Redesigning a Nanobody Surface Against an Arginine-Rich Helix, Loop and Strand

A protein surface that is partly greasy and partly charged sets a binder two tasks at once. The greasy patches call for nonpolar side chains that fit closely and shut out water. The charged side chains call for partners of opposite charge, or for flat, broad groups that can lie against them. Exposed backbone adds a third demand, because its polar groups are best satisfied by hydrogen bonds. The target here, the iron-only hydrogenase system regulator from Bacteroidota (the chain shown may be one domain of it), poses all three problems within one small site. The binder is a nanobody, a single antibody domain that makes contact mainly through three loops, CDR1, CDR2 and CDR3. Every structure and every binding outcome described below is computed, and none has been measured.

Target sequence: MKEIRILGLLIIDRIKEAGQTQRLLTDNAAIIRSRLGFHEVTEATCSRTGVILLQLTGSSDQQDLLEASLRALRGVEVQRMRFEL
Starting nanobody sequence: QVQLVESGGGLVQPGGSLRLSCAASGFTFTDYFMNWYRQVPGQGLEWVTSIEDDGDARYADSVKGRFTVSRDNPKSTVSLQMNSLKPEDTGVYYCMALYLGGKASAHWGQGTQVTVSS

Here is the predicted structure of the unmutated complex.
Amino acid sequence: MKEIRILGLLIIDRIKEAGQTQRLLTDNAAIIRSRLGFHEVTEATCSRTGVILLQLTGSSDQQDLLEASLRALRGVEVQRMRFEL
Amino acid sequence: QVQLVESGGGLVQPGGSLRLSCAASGFTFTDYFMNWYRQVPGQGLEWVTSIEDDGDARYADSVKGRFTVSRDNPKSTVSLQMNSLKPEDTGVYYCMALYLGGKASAHWGQGTQVTVSS
């Protein structure tokens, strides 16, 4: 069954967690068709919130592994959007 | 020889409870995040819950408050207590061990059937 998977990542905590997120995205670049990042610049110095949207490709096994790896990171919340084709 | 063997599935009425168990062998259990996934008829593979080596657990919104995951590191087992079961919980439940200490990799069990029906 063909499907399109989009992952929404909310990065709400530490700058330390951002490094592991970027490593996973780099290691899985072959199955990331598109990515789009947002964050707001604020005067608050204590928090740094970002959102990343990933449109995935590749096999279901590759997508499942990437999603599971991202969900395991502290300070990253993952939401899946799924479209059947 | 890595093995993950799920057990505890079965037929239960709506509102009932089941406890799944997953016995792990062939790898260093405490290096792995343990996960439960389910294959629901007519849908893809769905993440249910994860538990870190230190016992910190996370749950899908659809099961929060009803399911509880736990692990017993000395016995290399992970368990899933499922309460207040609904027909939509019907599916094949898979145990999965996730390694992130280098290049990410996963081991999957064979699955155990859970059927919630009157």

Residues are numbered sequentially along each chain, not by an antibody scheme. The target's site runs from a helix carrying D61, D64, L65, A68, S69, R71 and A72, through a loop with L73 and R74, into a strand that includes V76 and R80. In the starting model, the binder's CDR3 lies along the helix: L98 packs against A68, L100 against S69, and A104 against L65. Its CDR2 works around the loop, where E52 and D54 both form salt bridges with R74, and the side chain of R58 hydrogen-bonds to the backbone of R71, A72 and L73. F33 in CDR1 rests on A72. Two framework residues complete the contact: W47 packs against R71, and the backbone of L45 hydrogen-bonds to R80.

The first mutant carries R58E, in CDR2. It ranks lower than the starting design. The arginine's hydrogen bonds to the backbone of target residues R71, A72 and L73 are gone, and the model does not settle on a position for the glutamate. The shorter, negatively charged side chain probably cannot replace the bonds that the long, positively charged one made. The starting design remains the current lead.

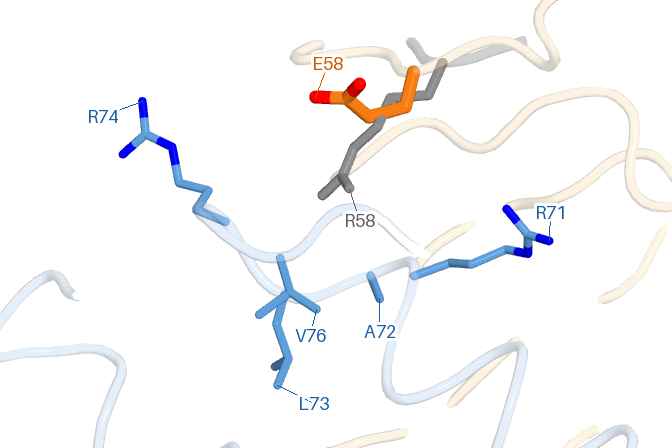
Close-up of R58E, with the old side chain in gray, the new one in orange, and target residues R71, A72, L73, R74 and V76 in blue. Only one of the repeated predictions is pictured each time, with dashes for its possible hydrogen bonds; the description keeps to bonds found in a majority of the models.

Next comes L100I, in CDR3. Predicted binding is far weaker. In the lead, L100 packs against S69 on the target helix; the isoleucine has no placement that the model trusts. Both side chains are nonpolar and equal in size, so the difference may lie in their shape, although the contacts alone cannot prove it. L100 stays.

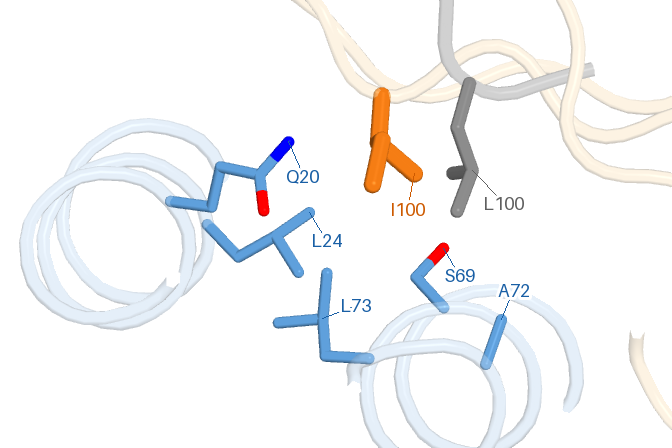
Close-up of L100I beside target residues Q20, L24, S69, A72 and L73.

The replacement S105A is also in CDR3, and it leaves predicted affinity about the same. Serine makes only a glancing contact with the target's L65, and so does alanine. The hydroxyl group that separates them appears to do little work here. The lead is unchanged.

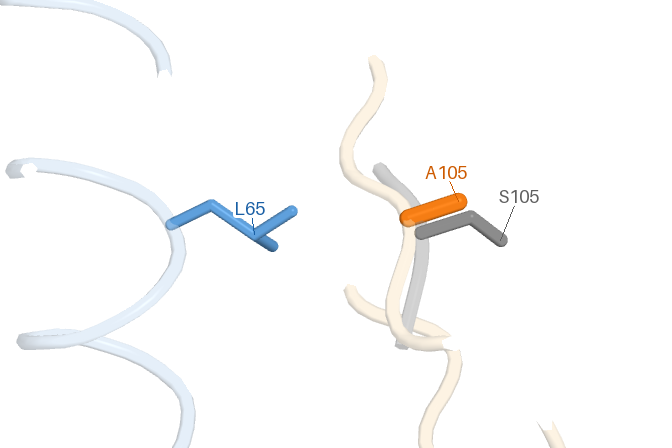
Close-up of S105A beside target residue L65.

In the mutant G102E, a CDR3 glycine gives way to a negatively charged side chain. The mutant ranks level with the current lead. The glycine lies at the edge of the interface, just brushing R23 of the target. Opposite charges might be expected to attract, yet the glutamate forms no lasting contact with the target in the model, which fits the lack of any gain. G102 is kept.

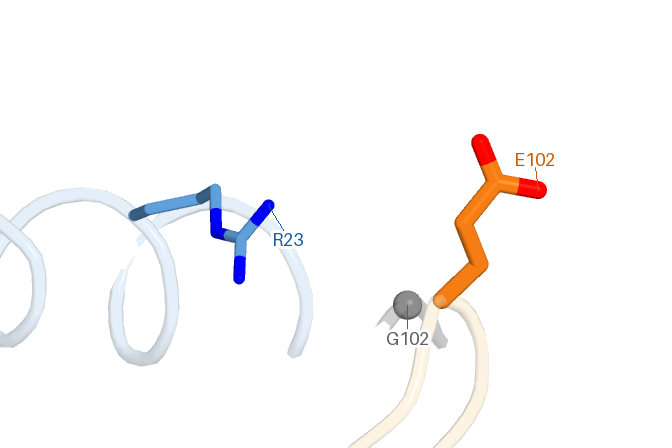
Close-up of G102E beside target residue R23.

A106M puts a long side chain in place of a short one near the end of CDR3. The mutant is expected to be a stronger binder than the starting design. The alanine just grazes L65, whereas the methionine packs against D61, D64 and L65 on the target helix. Its larger nonpolar surface likely covers the greasy L65 better. The current lead now carries M106.

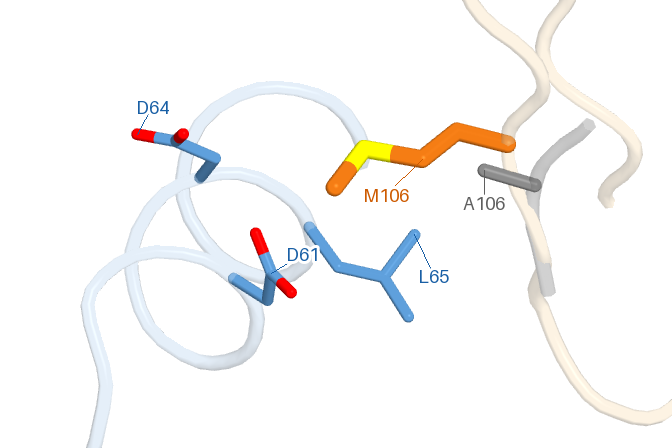
Close-up of A106M beside target residues D61, D64 and L65.

The same position is then changed again, by M106Y. This mutant ranks far lower than the new lead. The methionine's packing against D61, D64 and L65 is not replaced by anything the model can place with confidence. Tyrosine is also large, so size alone is not what this position rewards; its rigid ring may fit less well than methionine's flexible chain. M106 remains.

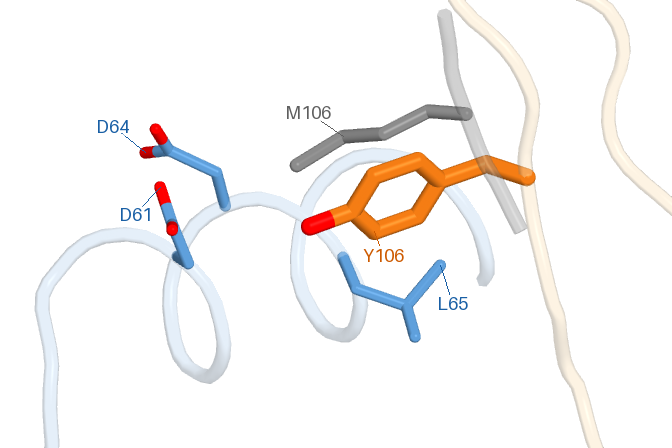
Close-up of M106Y beside target residues D61, D64 and L65.

M96L exchanges one nonpolar side chain for another at the start of CDR3. Predicted affinity is lower. Before and after, the residue has only a slight contact with A68 of the target, so the contacts do not explain the loss. The lead keeps M96.

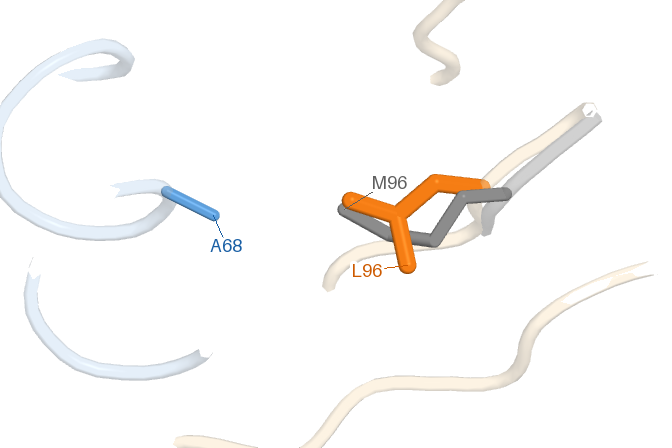
Close-up of M96L beside target residue A68.

With L98F, a CDR3 leucine becomes an aromatic residue. The mutant is expected to be a far weaker binder. L98 packs against the small A68 on the target helix, while the phenylalanine finds no reliable position in the model. The bulkier ring is probably too large for the space the leucine occupies. L98 stays in the current lead.

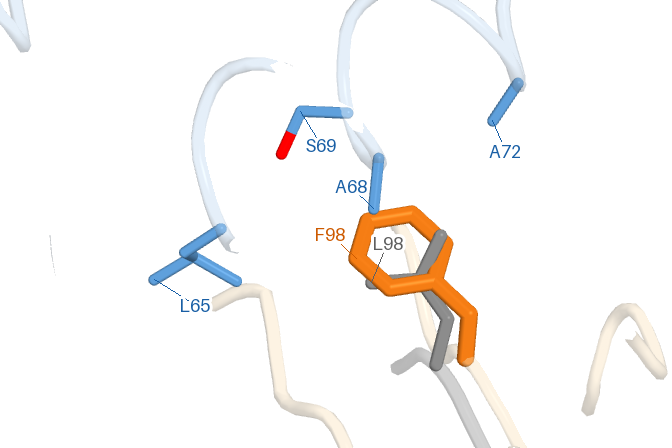
Close-up of L98F beside target residues L65, A68, S69 and A72.

The replacement D56Y, in CDR2, trades a charged side chain for an aromatic one. Predicted binding is stronger than the lead's. The aspartate forms a salt bridge with the target's R74; the tyrosine gives that up and packs against the same arginine. A broad aromatic ring can lie favorably against an arginine, and that may outweigh the lost charge pair while E52 and D54 still supply negative charge nearby. The current lead now holds both M106 and Y56.

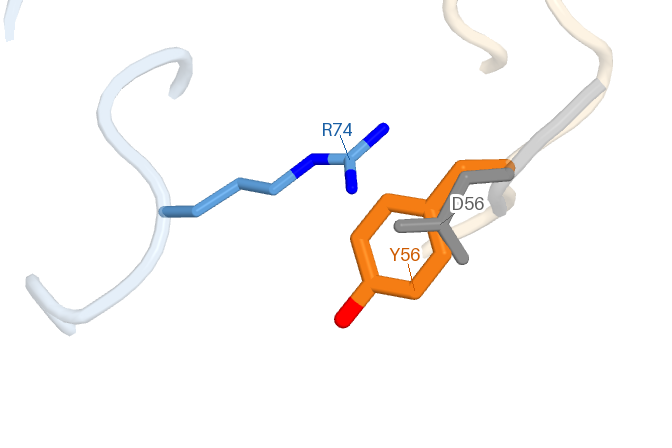
Close-up of D56Y beside target residue R74.

A104G strips a CDR3 residue of its small side chain. The mutant and the lead are predicted to bind about equally well. The alanine's packing against L65 shrinks to a light touch, and M106 also loses its packing against D61. Neither contact seems to carry much weight by itself, perhaps because M106 still offers a large nonpolar surface close by. The lead keeps A104.

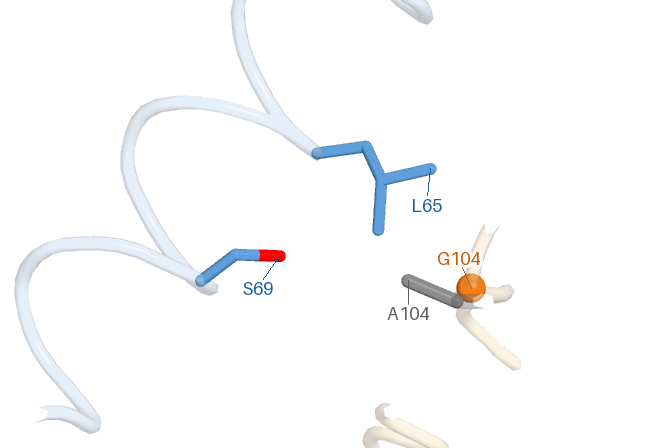
Close-up of A104G beside target residues L65 and S69.

D54R reverses a charge in CDR2, and predicted affinity hardly moves. The aspartate's salt bridge with the target's R74 disappears, and the new arginine makes no stable contact with the target. Two positive charges would be expected to repel, so the new side chain gains nothing from R74. E52, which also pairs with that arginine in the lead, may make up for the loss. D54 is retained.

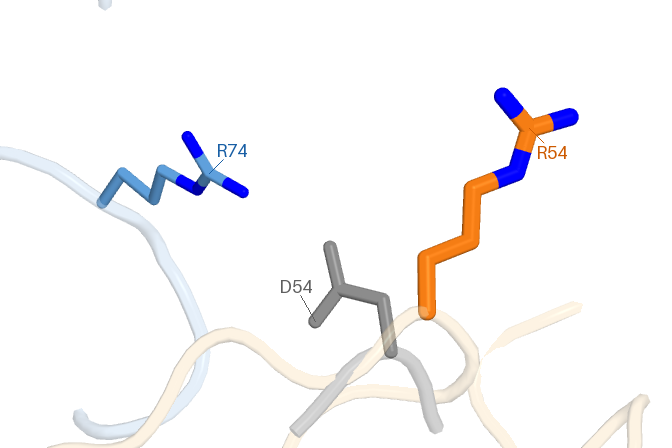
Close-up of D54R beside target residue R74.

Y56F removes a single hydroxyl group from the CDR2 tyrosine. The resulting mutant ranks alongside the lead. Tyrosine and phenylalanine both pack against R74, which suggests that the ring matters more here than the hydroxyl. Y56 stays in place.

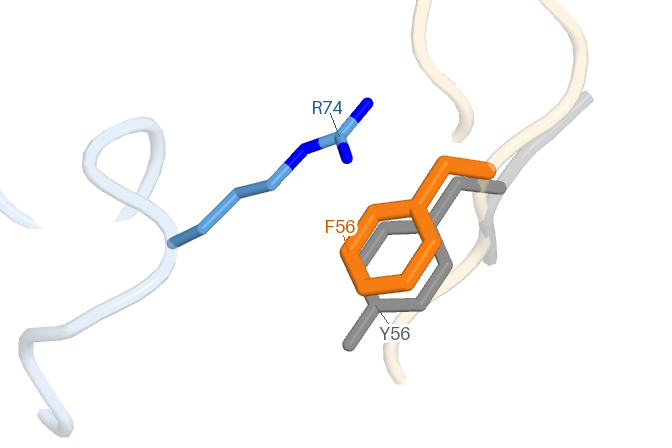
Close-up of Y56F beside target residue R74.

In E52W, a CDR2 residue loses its negative charge and gains a large aromatic surface. Predicted affinity is higher than the lead's. The glutamate packs against R74 and forms a salt bridge with it. The tryptophan gives up the charge pair but still packs against R74, adds packing against A72, and hydrogen-bonds through its side chain to the backbone of A72.

Other contacts shift as well. F33 now also packs against R71, and R58 exchanges its hydrogen bond to the backbone of R71 for bonds to the backbone of R74 and V76. In CDR3, A104 no longer packs against L65, nor M106 against D61. The broader contact made by tryptophan is a likely source of the gain, though the model cannot separate it from these shifts. The current lead now has M106, Y56 and W52.

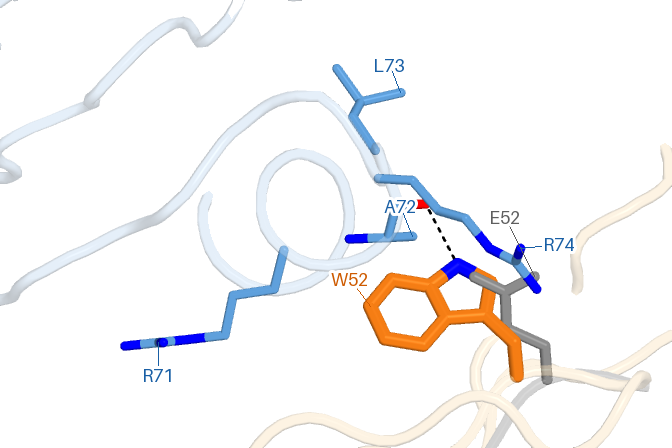
Close-up of E52W beside target residues R71, A72, L73 and R74.

Y56D restores the aspartate of the starting design, this time with W52 beside it. Predicted binding is much the same as the lead's. The tyrosine's packing against R74 gives way to a salt bridge with that arginine, and the neighboring D53 of the binder forms one too. With W52 present, charge pairing and aromatic packing appear to be near-equal ways of engaging R74. The lead keeps Y56.

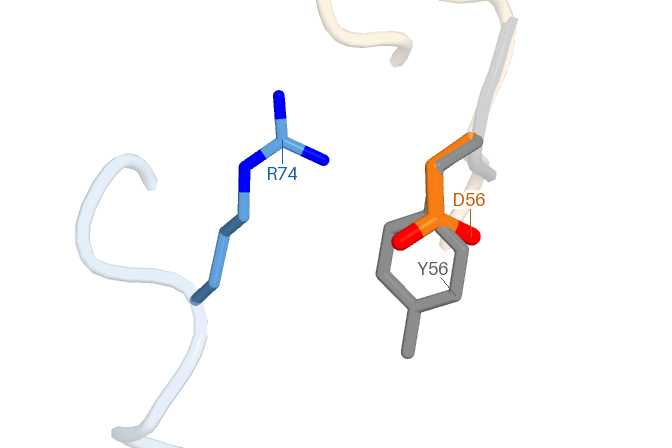
Close-up of Y56D beside target residue R74.

A104P places a stiffer residue in CDR3. The mutant ranks neither clearly higher nor clearly lower than the lead. In the lead, the alanine only skims L65 and S69, while the proline packs against L65. This small nonpolar contact brings no visible benefit, possibly because M106 already covers L65. A104 remains.

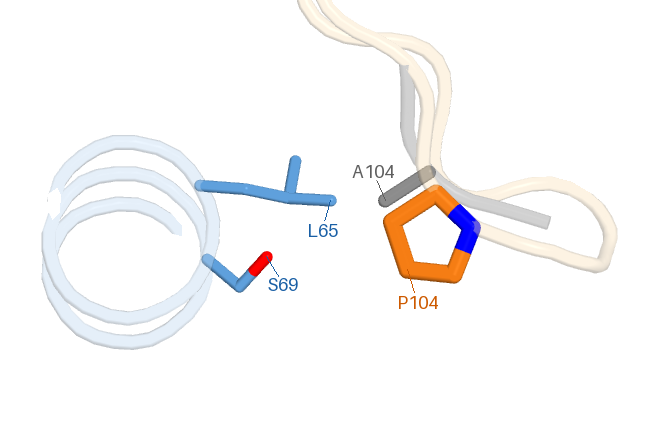
Close-up of A104P beside target residues L65 and S69.

S105F turns a small polar CDR3 residue into a large aromatic one. It is expected to bind about as well as the lead. The phenylalanine, like the serine, has only a marginal contact with L65. The added bulk probably points to no useful surface, so it earns nothing. S105 is kept.

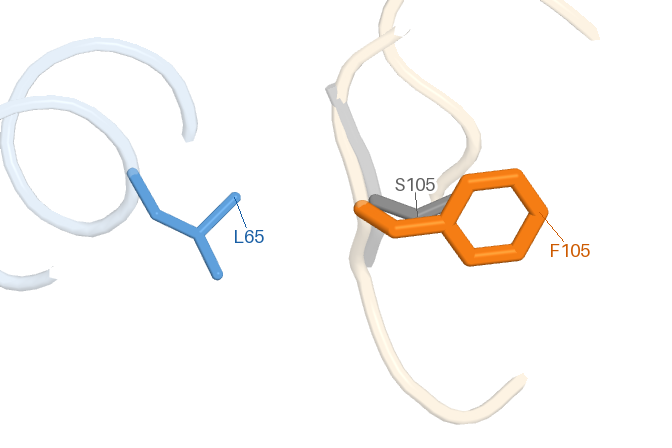
Close-up of S105F beside target residue L65.

L100W returns to a CDR3 position already tested with isoleucine. Predicted affinity stays where it was. In this lead, the leucine has only a faint contact with A72, and the tryptophan packs against that residue. The extra nonpolar contact does not translate into a predicted gain, and the contacts do not show why. The lead keeps L100.

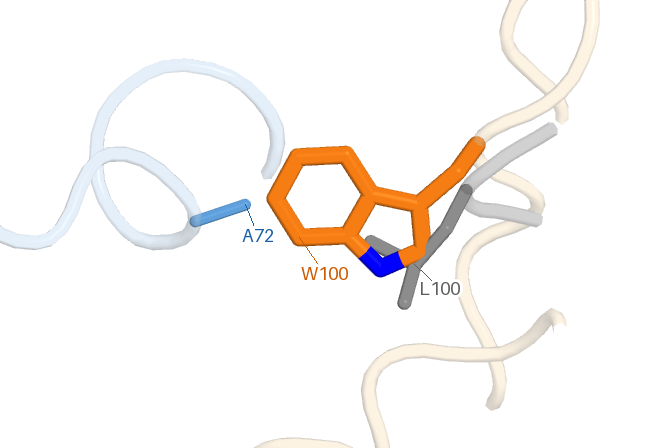
Close-up of L100W beside target residue A72.

F33I swaps an aromatic side chain in CDR1 for a smaller nonpolar one. The mutant ranks on a par with the lead. The phenylalanine packs against R71 and A72, and the isoleucine keeps only the packing against A72. Either nonpolar side chain can cover the small alanine, which may be enough at this position. F33 stays.

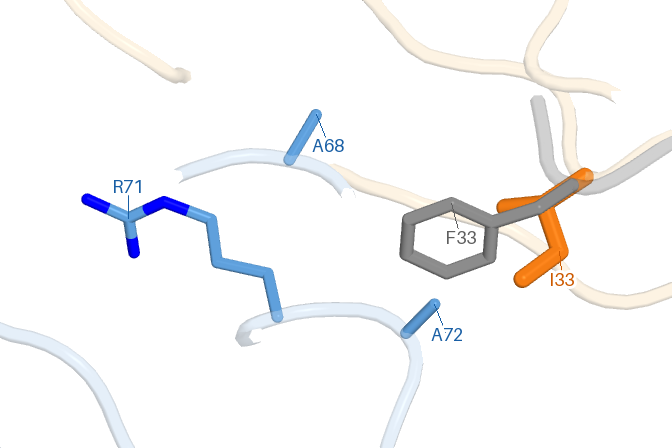
Close-up of F33I beside target residues A68, R71 and A72.

A57S makes a small CDR2 residue slightly larger and more polar. Predicted binding shows no real change. Neither the alanine nor the serine has a stable contact with the target, so a neutral result is unsurprising. A57 is retained, and the lead stands.

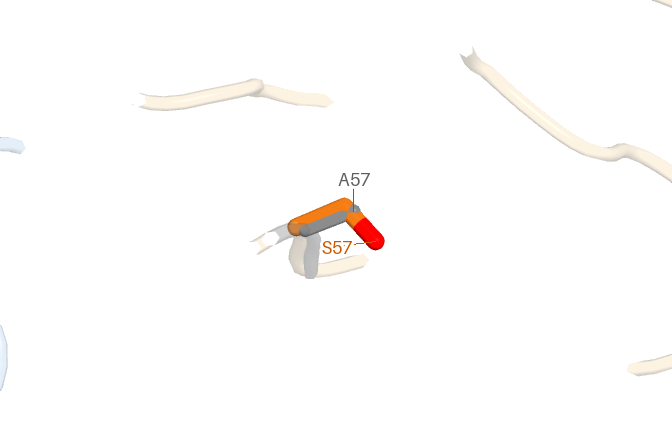
Close-up of A57S, where no target residue lies close enough to be drawn.

The best design overall is therefore the starting nanobody with three replacements, A106M, D56Y and E52W. It ranks far higher than the starting design, and its modelled interface deserves moderate confidence.

Final nanobody sequence: QVQLVESGGGLVQPGGSLRLSCAASGFTFTDYFMNWYRQVPGQGLEWVTSIWDDGYARYADSVKGRFTVSRDNPKSTVSLQMNSLKPEDTGVYYCMALYLGGKASMHWGQGTQVTVSS

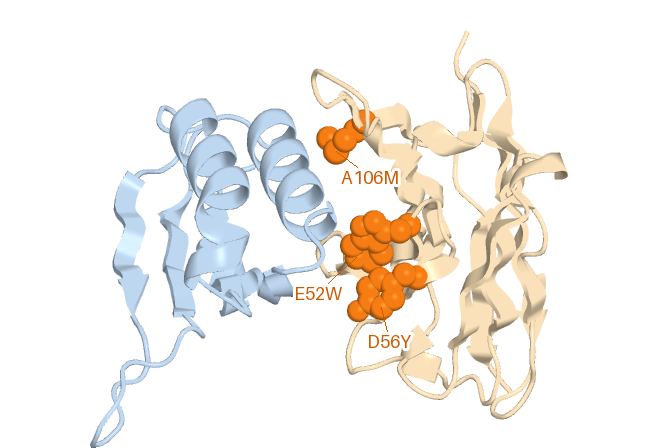
The whole final complex, with the target in pale blue, the binder in pale orange, and the changed side chains W52, Y56 and M106 as orange spheres.

What does this target want from a binder? Around R74, the predictions favor a broad aromatic side chain at position 52, where tryptophan also reaches A72 and its backbone. That lesson rests on one replacement, which shifted other contacts too. Position 56 is more forgiving: tyrosine improves on aspartate while E52 is present, phenylalanine matches tyrosine, and aspartate does equally well once W52 is in place. The salt bridge from D54 looks dispensable, though it was tested only before W52 arrived.

Position 58 calls for a side chain that can hydrogen-bond to the exposed backbone. Arginine does this in both the starting and final models, and glutamate is a poor substitute.

Along the helix, the predictions favor nonpolar side chains of the right shape. Leucine suits position 98 next to A68, and a flexible methionine suits position 106 next to D64 and L65. Phenylalanine at 98 and tyrosine at 106 are both best avoided. Position 100 is less clear: isoleucine is much worse in the starting design, yet tryptophan is neutral in the later lead, so no simple rule about size follows. Methionine is preferred to leucine at 96, for reasons the contacts do not reveal. At position 33, phenylalanine and isoleucine serve equally well against A72.

Positions 57, 102, 104 and 105 tolerate the changes tried, and offer little predicted gain. L45 and W47 touch the target in the final model, but neither was varied, so their importance remains open. The broader lesson is that adding bulk or charge is not enough: the predictions favor a new side chain only where it finds a well-defined place on the target, and even then a new contact does not guarantee a gain.